Engineer: The target is the type VI secretion system-associated protein TagF from Rhodobacterales.

Target sequence: MMGFGAFGKMPAVGDFFRLNAPSGFVRAWDDWLQGTMIAVSEALGAGWDAHYMSAPIWRFSLAAGLAGPQPVMGVLMPSVDRVGRRFPLTLMTPLPVTGADELAHFSRETLFGAAETLALEALEDDMTTDRLTTRLAELPAPGSVAETLRDTGDGTLHLVADEDTGVLPTLATRLLSSRYARPSLWTAHVDGREHLIICEGLPSPRHARGFFDLSDPAVPSGAQA

Starting minibinder: MTKKEELKKFIDFLMERTKYKKNLKLIEFSLKYFIKFNKLDPKELGLEEEYEELVKVIEERKR

The two are predicted to dock like this:
Amino acid sequence: MMGFGAFGKMPAVGDFFRLNAPSGFVRAWDDWLQGTMIAVSEALGAGWDAHYMSAPIWRFSLAAGLAGPQPVMGVLMPSVDRVGRRFPLTLMTPLPVTGADELAHFSRETLFGAAETLALEALEDDMTTDRLTTRLAELPAPGSVAETLRDTGDGTLHLVADEDTGVLPTLATRLLSSRYARPSLWTAHVDGREHLIICEGLPSPRHARGFFDLSDPAVPSGAQA
Amino acid sequence: MTKKEELKKFIDFLMERTKYKKNLKLIEFSLKYFIKFNKLDPKELGLEEEYEELVKVIEERKR
């Protein structure tokens, strides 16, 4: 199966749904999201719903094993079902297993943008699962990211990249690959600022609070006054 | 926090986000369902002007 899948809730549908998800993804993702939302809602208390309903779309890339056997990229957006039960909508697709493709997160702007646009369309009153299935299949699969790298071998690093790619994504991939074994990478743009979260594994409930409490990112749960 | 303070804070969060057009659908969704499912009335809470300004800004930026 090719193209993007979906899992979660959207306003036009009365309960959870899933479409074209990679093997093992939904079980792992549902477990993580359920536990995360419980823990974060307890930490934020009465403020939880305002933070949830105002959270941005997050772009993510996951190493293999974090949400099923394949590495995955996608977008996570706050959502509700038809009767208002809160649960995020996720659009996702498997990444190639030919290396650390989750570390190419910063090179996939166009595909992430297309996924974000489709996630926003899922909020429309006239969306259906049949229409969403068609639109998910129209998104391209993520391709390999070409890069030119020269390591001189004397402690000097020389990176060369095409003008339209730039060197910064390649530099980030190089530095992250030495630091993380099985990372998850998360980005959002909100209020004129870019947020980047990188975790070993999936975010703990403490760090996942930063997805929803953007006024004070990275504040540990339970440390709030 | 009172319901008035909570709704005011939420409206202020959303107003800042209207600067970014690709978020407008999410902002409309968020405003609609936060109010609906928390059974809020901006008029009864003394926030009608703030609410109407946000709706006006959302509509203007869609153009």

Analyst: All structures and binding changes here are computed predictions, not measurements.

Engineer: What does K25F do in the binder's second helix?

Analyst: It is predicted to be neutral, so the starting design remains the template. Lys25 rests against target Leu120 and forms a salt bridge with Glu124, while phenylalanine finds no steady partner. Those lysine contacts appear dispensable.

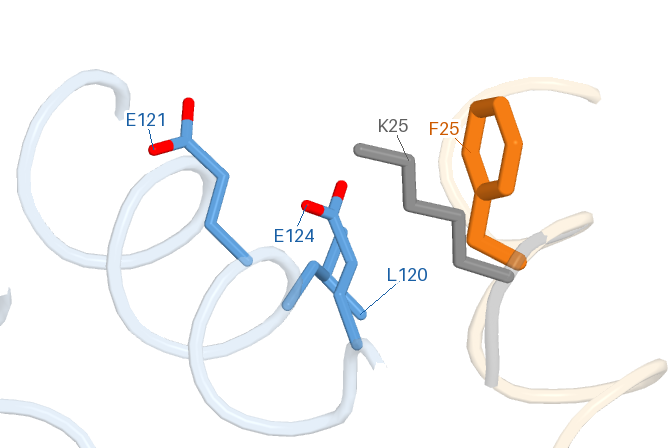
K25F near target Leu120, Glu121 and Glu124, with the old side chain gray, the new one orange and target residues blue. Throughout, dashed lines are the polar contacts of just the one model drawn; only those that persist from model to model count as bonds in the text.

Engineer: And F37H, further along that helix?

Analyst: Predicted binding is about the same, and the template stays. Phe37 lies against target loop residues Val83 and Gly84, which the smaller, more polar histidine only grazes. In this template, loosening that contact has no evident cost.

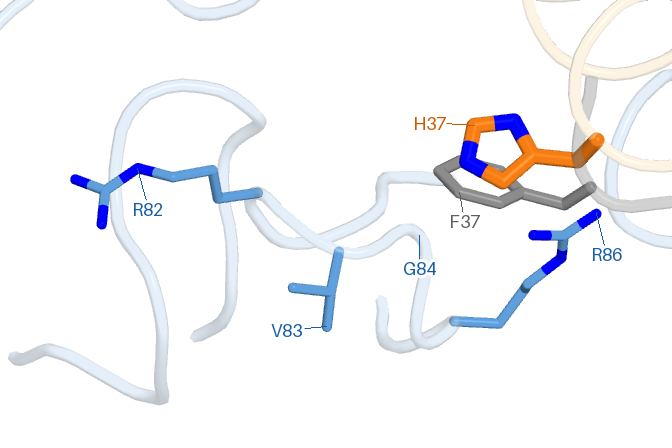
F37H beside target Arg82, Val83, Gly84 and Arg86.

Engineer: What about K32T, also in the second helix?

Analyst: The variant comes out level and is set aside. Lys32 pairs with target Asp125, whereas threonine makes no lasting contact. The salt bridge may add little because water competes for both charges.

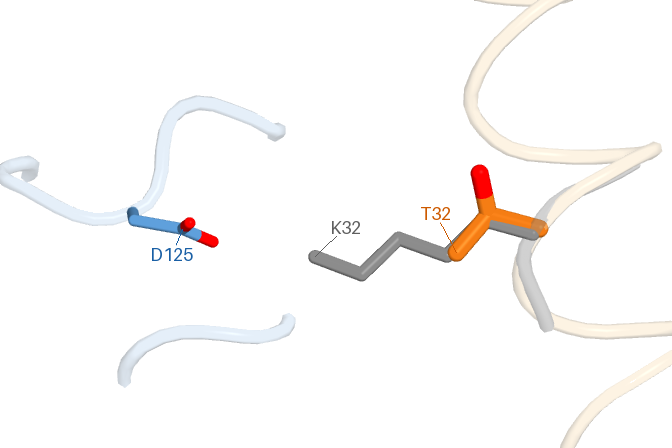
K32T with target Asp125.

Engineer: How does F10I fare in the first helix?

Analyst: It is expected to enhance affinity greatly and becomes the template. Phe10 touches Ala50, Met53 and Ser54 on a target helix. Isoleucine keeps Ala50 and Met53, and binder Lys9 now reaches target Gly47 and Ala50. A smaller hydrophobic side chain may let the helices settle together better.

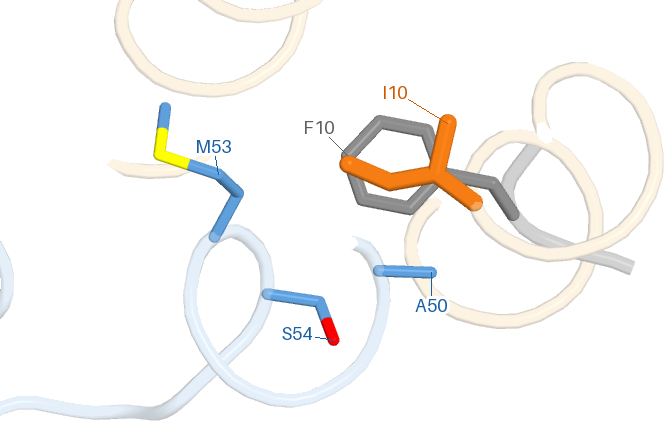
F10I facing target Ala50, Met53 and Ser54.

Engineer: What happens with Y20D, in the loop between the binder's helices?

Analyst: This variant comes out far ahead in the prediction, so the mutation joins F10I. Tyr20 only brushes target Gly192. Aspartate sits against target His189 and hydrogen-bonds to the backbone of Asp191 and Gly192, while binder Lys22 also gains contact with His189. A short carboxylate accepts hydrogen bonds from backbone amides, which plausibly suits this target loop.

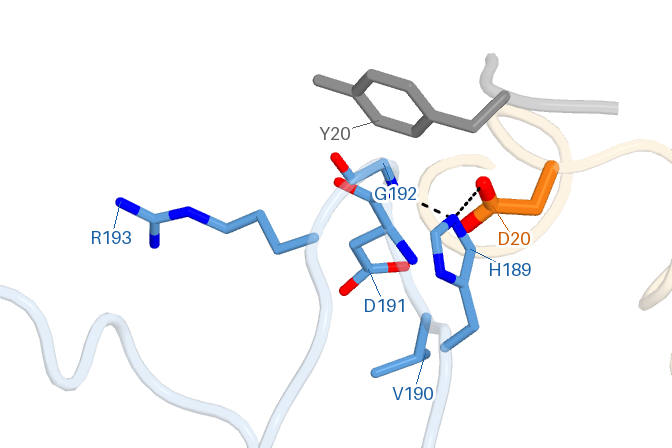
Y20D alongside target His189, Val190, Asp191, Gly192 and Arg193.

Engineer: And F13L, back in the first helix?

Analyst: Predicted binding is stronger, and F13L enters the template too. Leucine meets the same target residues as phenylalanine: Ala50, His51 and Ser54. Binder Phe34 picks up target Ala50, while binder Ile10 loses target Ser54. Less bulk may ease the fit, but the contacts do not clearly explain the gain.

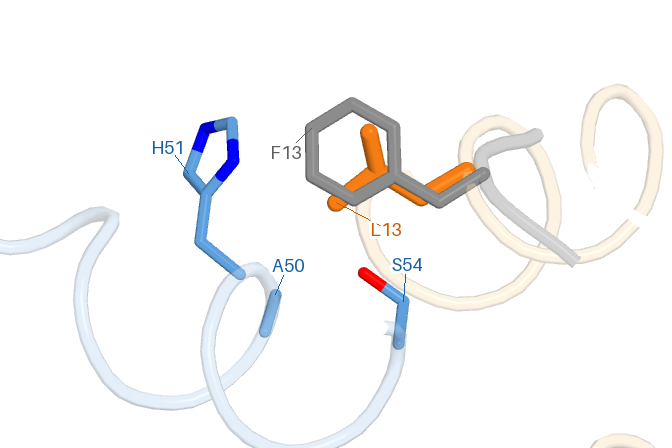
F13L against target Ala50, His51 and Ser54.

Engineer: What does Y33E do in the second helix?

Analyst: It is predicted to be neutral and is not kept. Tyr33 contacts target Pro11 and Val80 and hydrogen-bonds to Asp125 and the Leu123 backbone. Glutamate touches target Met53 and Val80 and forms a salt bridge with Arg86. One set of interactions may compensate for the other.

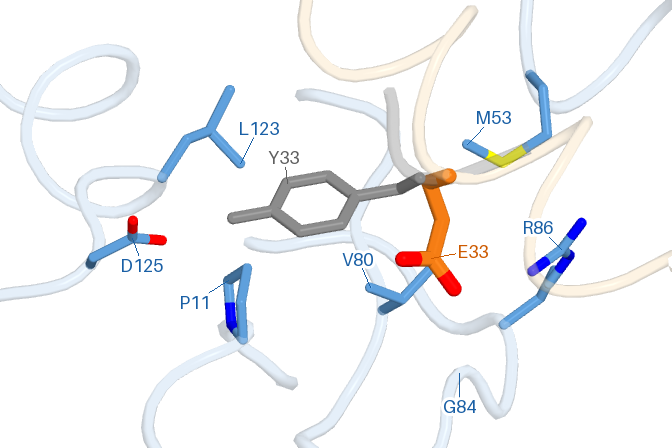
Y33E among target Pro11, Met53, Val80, Gly84, Arg86, Leu123 and Asp125.

Engineer: How about F37H on the current template?

Analyst: Here it comes out behind in the prediction, so phenylalanine stays. Phe37 now spans target Val80, Arg82, Val83 and Gly84, and histidine retains only Gly84. The ring has more packing to lose than in the starting design, which may be why the same mutation was tolerated there.

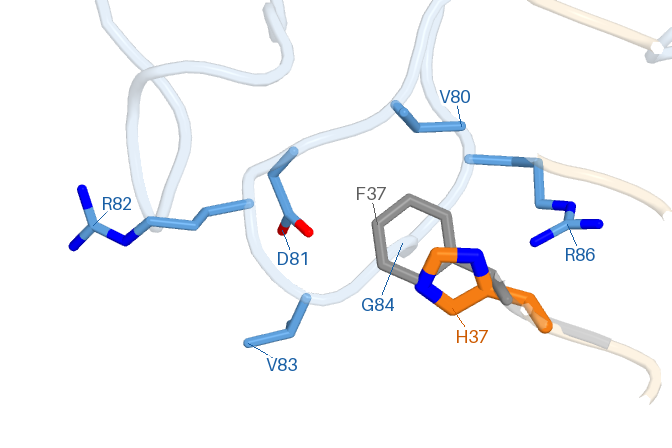
F37H near target Val80, Asp81, Arg82, Val83, Gly84 and Arg86.

Engineer: And M1I, at the binder's N-terminus?

Analyst: Expected affinity is essentially unchanged, and the template keeps methionine. Both hydrophobic side chains lean on target Ala46, which seems to accept either shape.

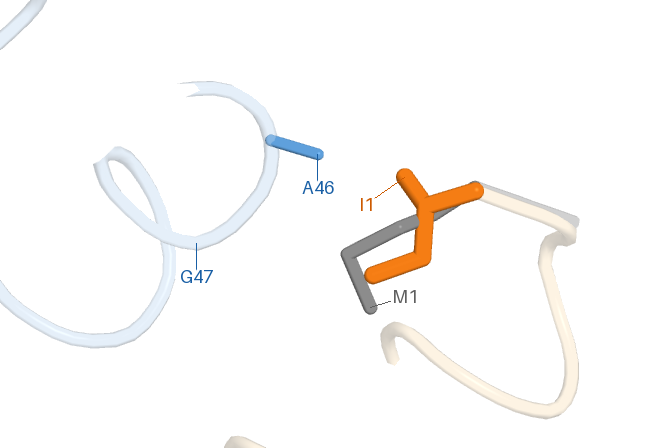
M1I beside target Ala46 and Gly47.

Engineer: E16K reverses a charge in the first helix. What follows?

Analyst: The prediction puts it level with the template, which stays. Glu16 sits near the similarly negative target Asp191. Lysine removes that pairing but hardly reaches the aspartate, suggesting that neither charge matters much here.

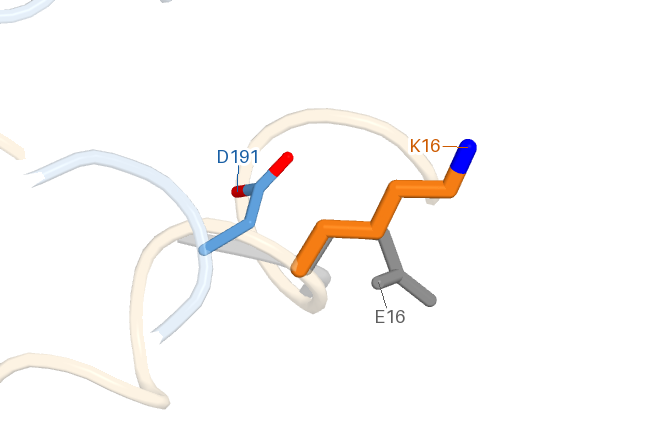
E16K with target Asp191.

Engineer: What about N38Y in the second helix?

Analyst: It is expected to reduce affinity sharply and is dropped. Asn38 hydrogen-bonds to target Asp49 and Arg86. Tyrosine does too, and adds packing against Asp49. Elsewhere, however, binder Lys9 loses target Gly47, binder Ile10 loses target Met53, and binder Arg17 loses its backbone hydrogen bond to target Asp191. Accommodating the large ring may displace the first helix.

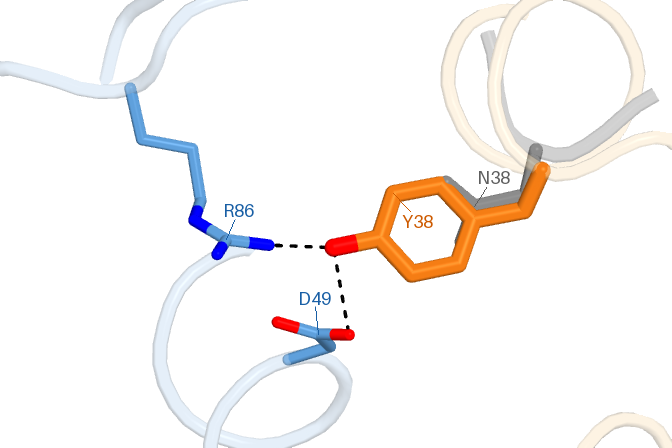
N38Y facing target Asp49 and Arg86.

Engineer: How does L14E fare in the first helix?

Analyst: Predicted binding is much weaker, so leucine remains. Leu14 rests on target Ser54, and glutamate keeps that contact while adding a hydrogen bond. But binder Arg17 loses its salt bridge and backbone hydrogen bond to target Asp191, and binder Ile10 parts from target Met53. Placing a charge in a packed position probably costs more than the new bond returns.

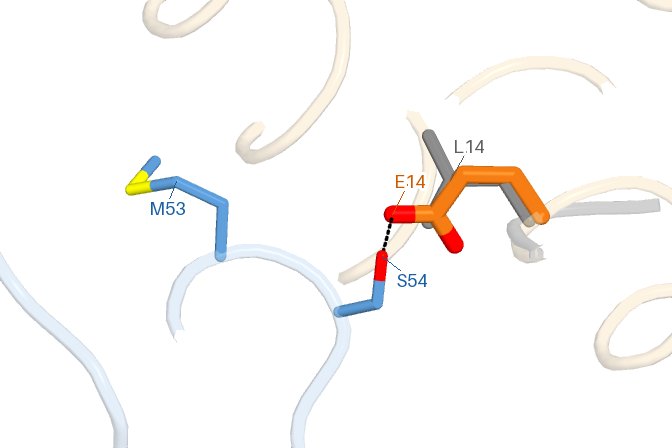
L14E next to target Met53 and Ser54.

Engineer: And F34L in the second helix?

Analyst: It is predicted to be strongly deleterious and is not adopted. Phe34 covers target Asp49, Ala50 and Met53, whereas leucine merely skims Asp49. Binder Lys9, Ile10 and Leu26 also lose contacts. Leucine seems too small to fill the ring's place.

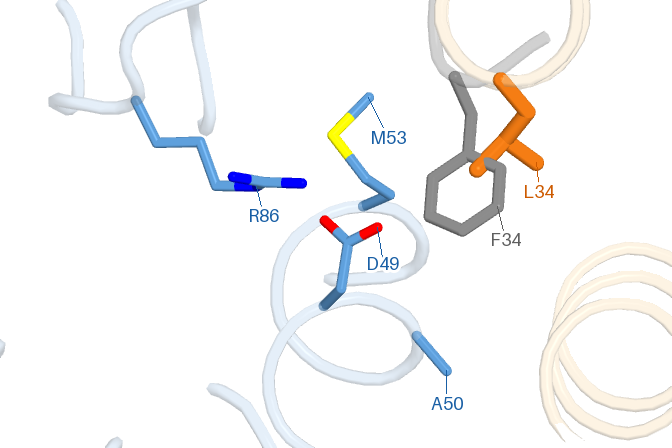
F34L near target Asp49, Ala50, Met53 and Arg86.

Engineer: What does F34I do at the same position?

Analyst: It also comes out far behind in the prediction, leaving the template unchanged. Isoleucine holds target Met53 but misses Asp49 and Ala50, and the same binder residues lose contacts elsewhere. Together, these variants suggest that hydrophobicity is insufficient here without the ring's reach and flat surface.

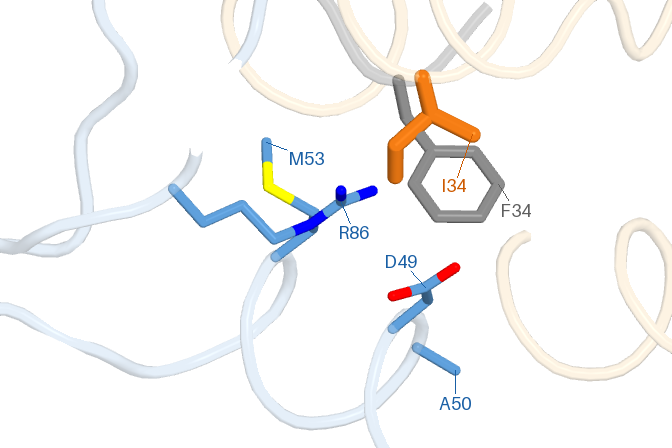
F34I near target Asp49, Ala50, Met53 and Arg86.

Engineer: What about D20K in the connecting loop?

Analyst: This mutation is expected to reduce affinity greatly, so aspartate stays. In the current template, Asp20 lies against target His189, though its earlier backbone hydrogen bonds are not evident. Lysine touches target Gly192 instead, binder Asn23 loses its hydrogen bond to the His189 backbone, and binder Lys19 leaves target Asp191. Like tyrosine, lysine may seat this loop less well than a short acidic residue does.

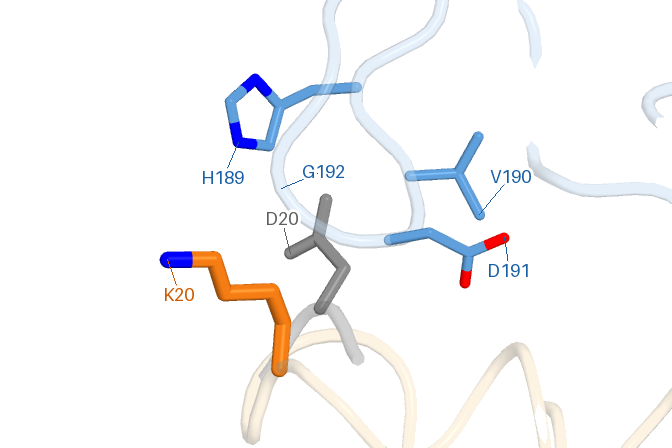
D20K alongside target His189, Val190, Asp191 and Gly192.

Engineer: And F29V in the second helix?

Analyst: Predicted binding is weaker, and the variant is set aside. Phe29 reaches target Leu123 and Glu124, while valine touches only Leu123. The shorter side chain probably covers too little of this patch.

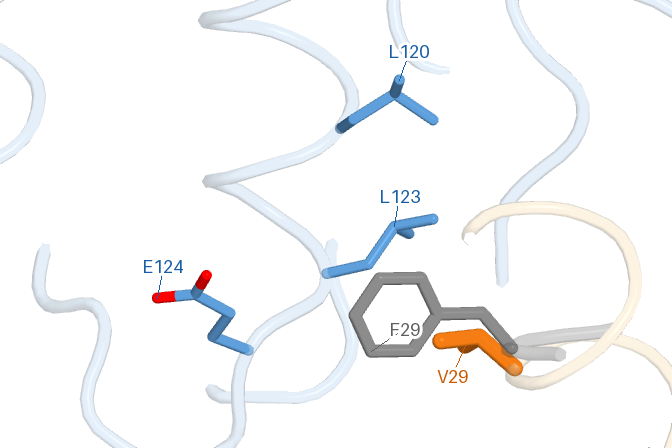
F29V beside target Leu120, Leu123 and Glu124.

Engineer: Which design is best overall?

Analyst: The template carrying F10I, F13L and Y20D, whose predicted binding is much stronger than the starting design's and whose interface is confidently modelled.

Final sequence: MTKKEELKKIIDLLMERTKDKKNLKLIEFSLKYFIKFNKLDPKELGLEEEYEELVKVIEERKR

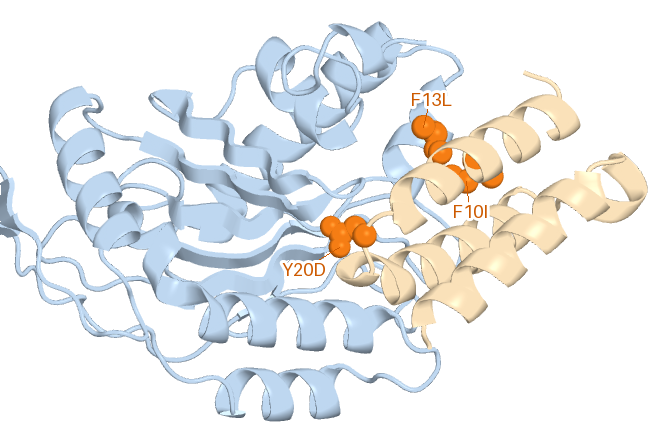
The final complex, with the target pale blue, the binder pale orange and the F10I, F13L and Y20D side chains as orange spheres.

Engineer: What does this target want from a binder?

Analyst: The predictions favor aliphatic side chains against the target helix around Ala50 to Ser54: binder Ile10, Leu13 and Leu14. On the binder's second helix they favor phenylalanine, above all at 34 against that same target helix, but also at 29 against target Leu123 and Glu124, and at 37 against the Val80 to Gly84 loop.

Short polar residues are preferred at binder Asp20, beside target His189, and binder Asn38, which bonds to target Asp49 and Arg86. Binder Arg17 links target Ser54 and Asp191, although no variant tests it directly. Binder positions 1, 16, 25, 32 and 33 tolerate the mutations tried.

The predictions argue against phenylalanine at 10 or 13, glutamate at 14, tyrosine or lysine at 20, tyrosine at 38, and smaller replacements for the rings at 29, 34 and, in the improved template, 37.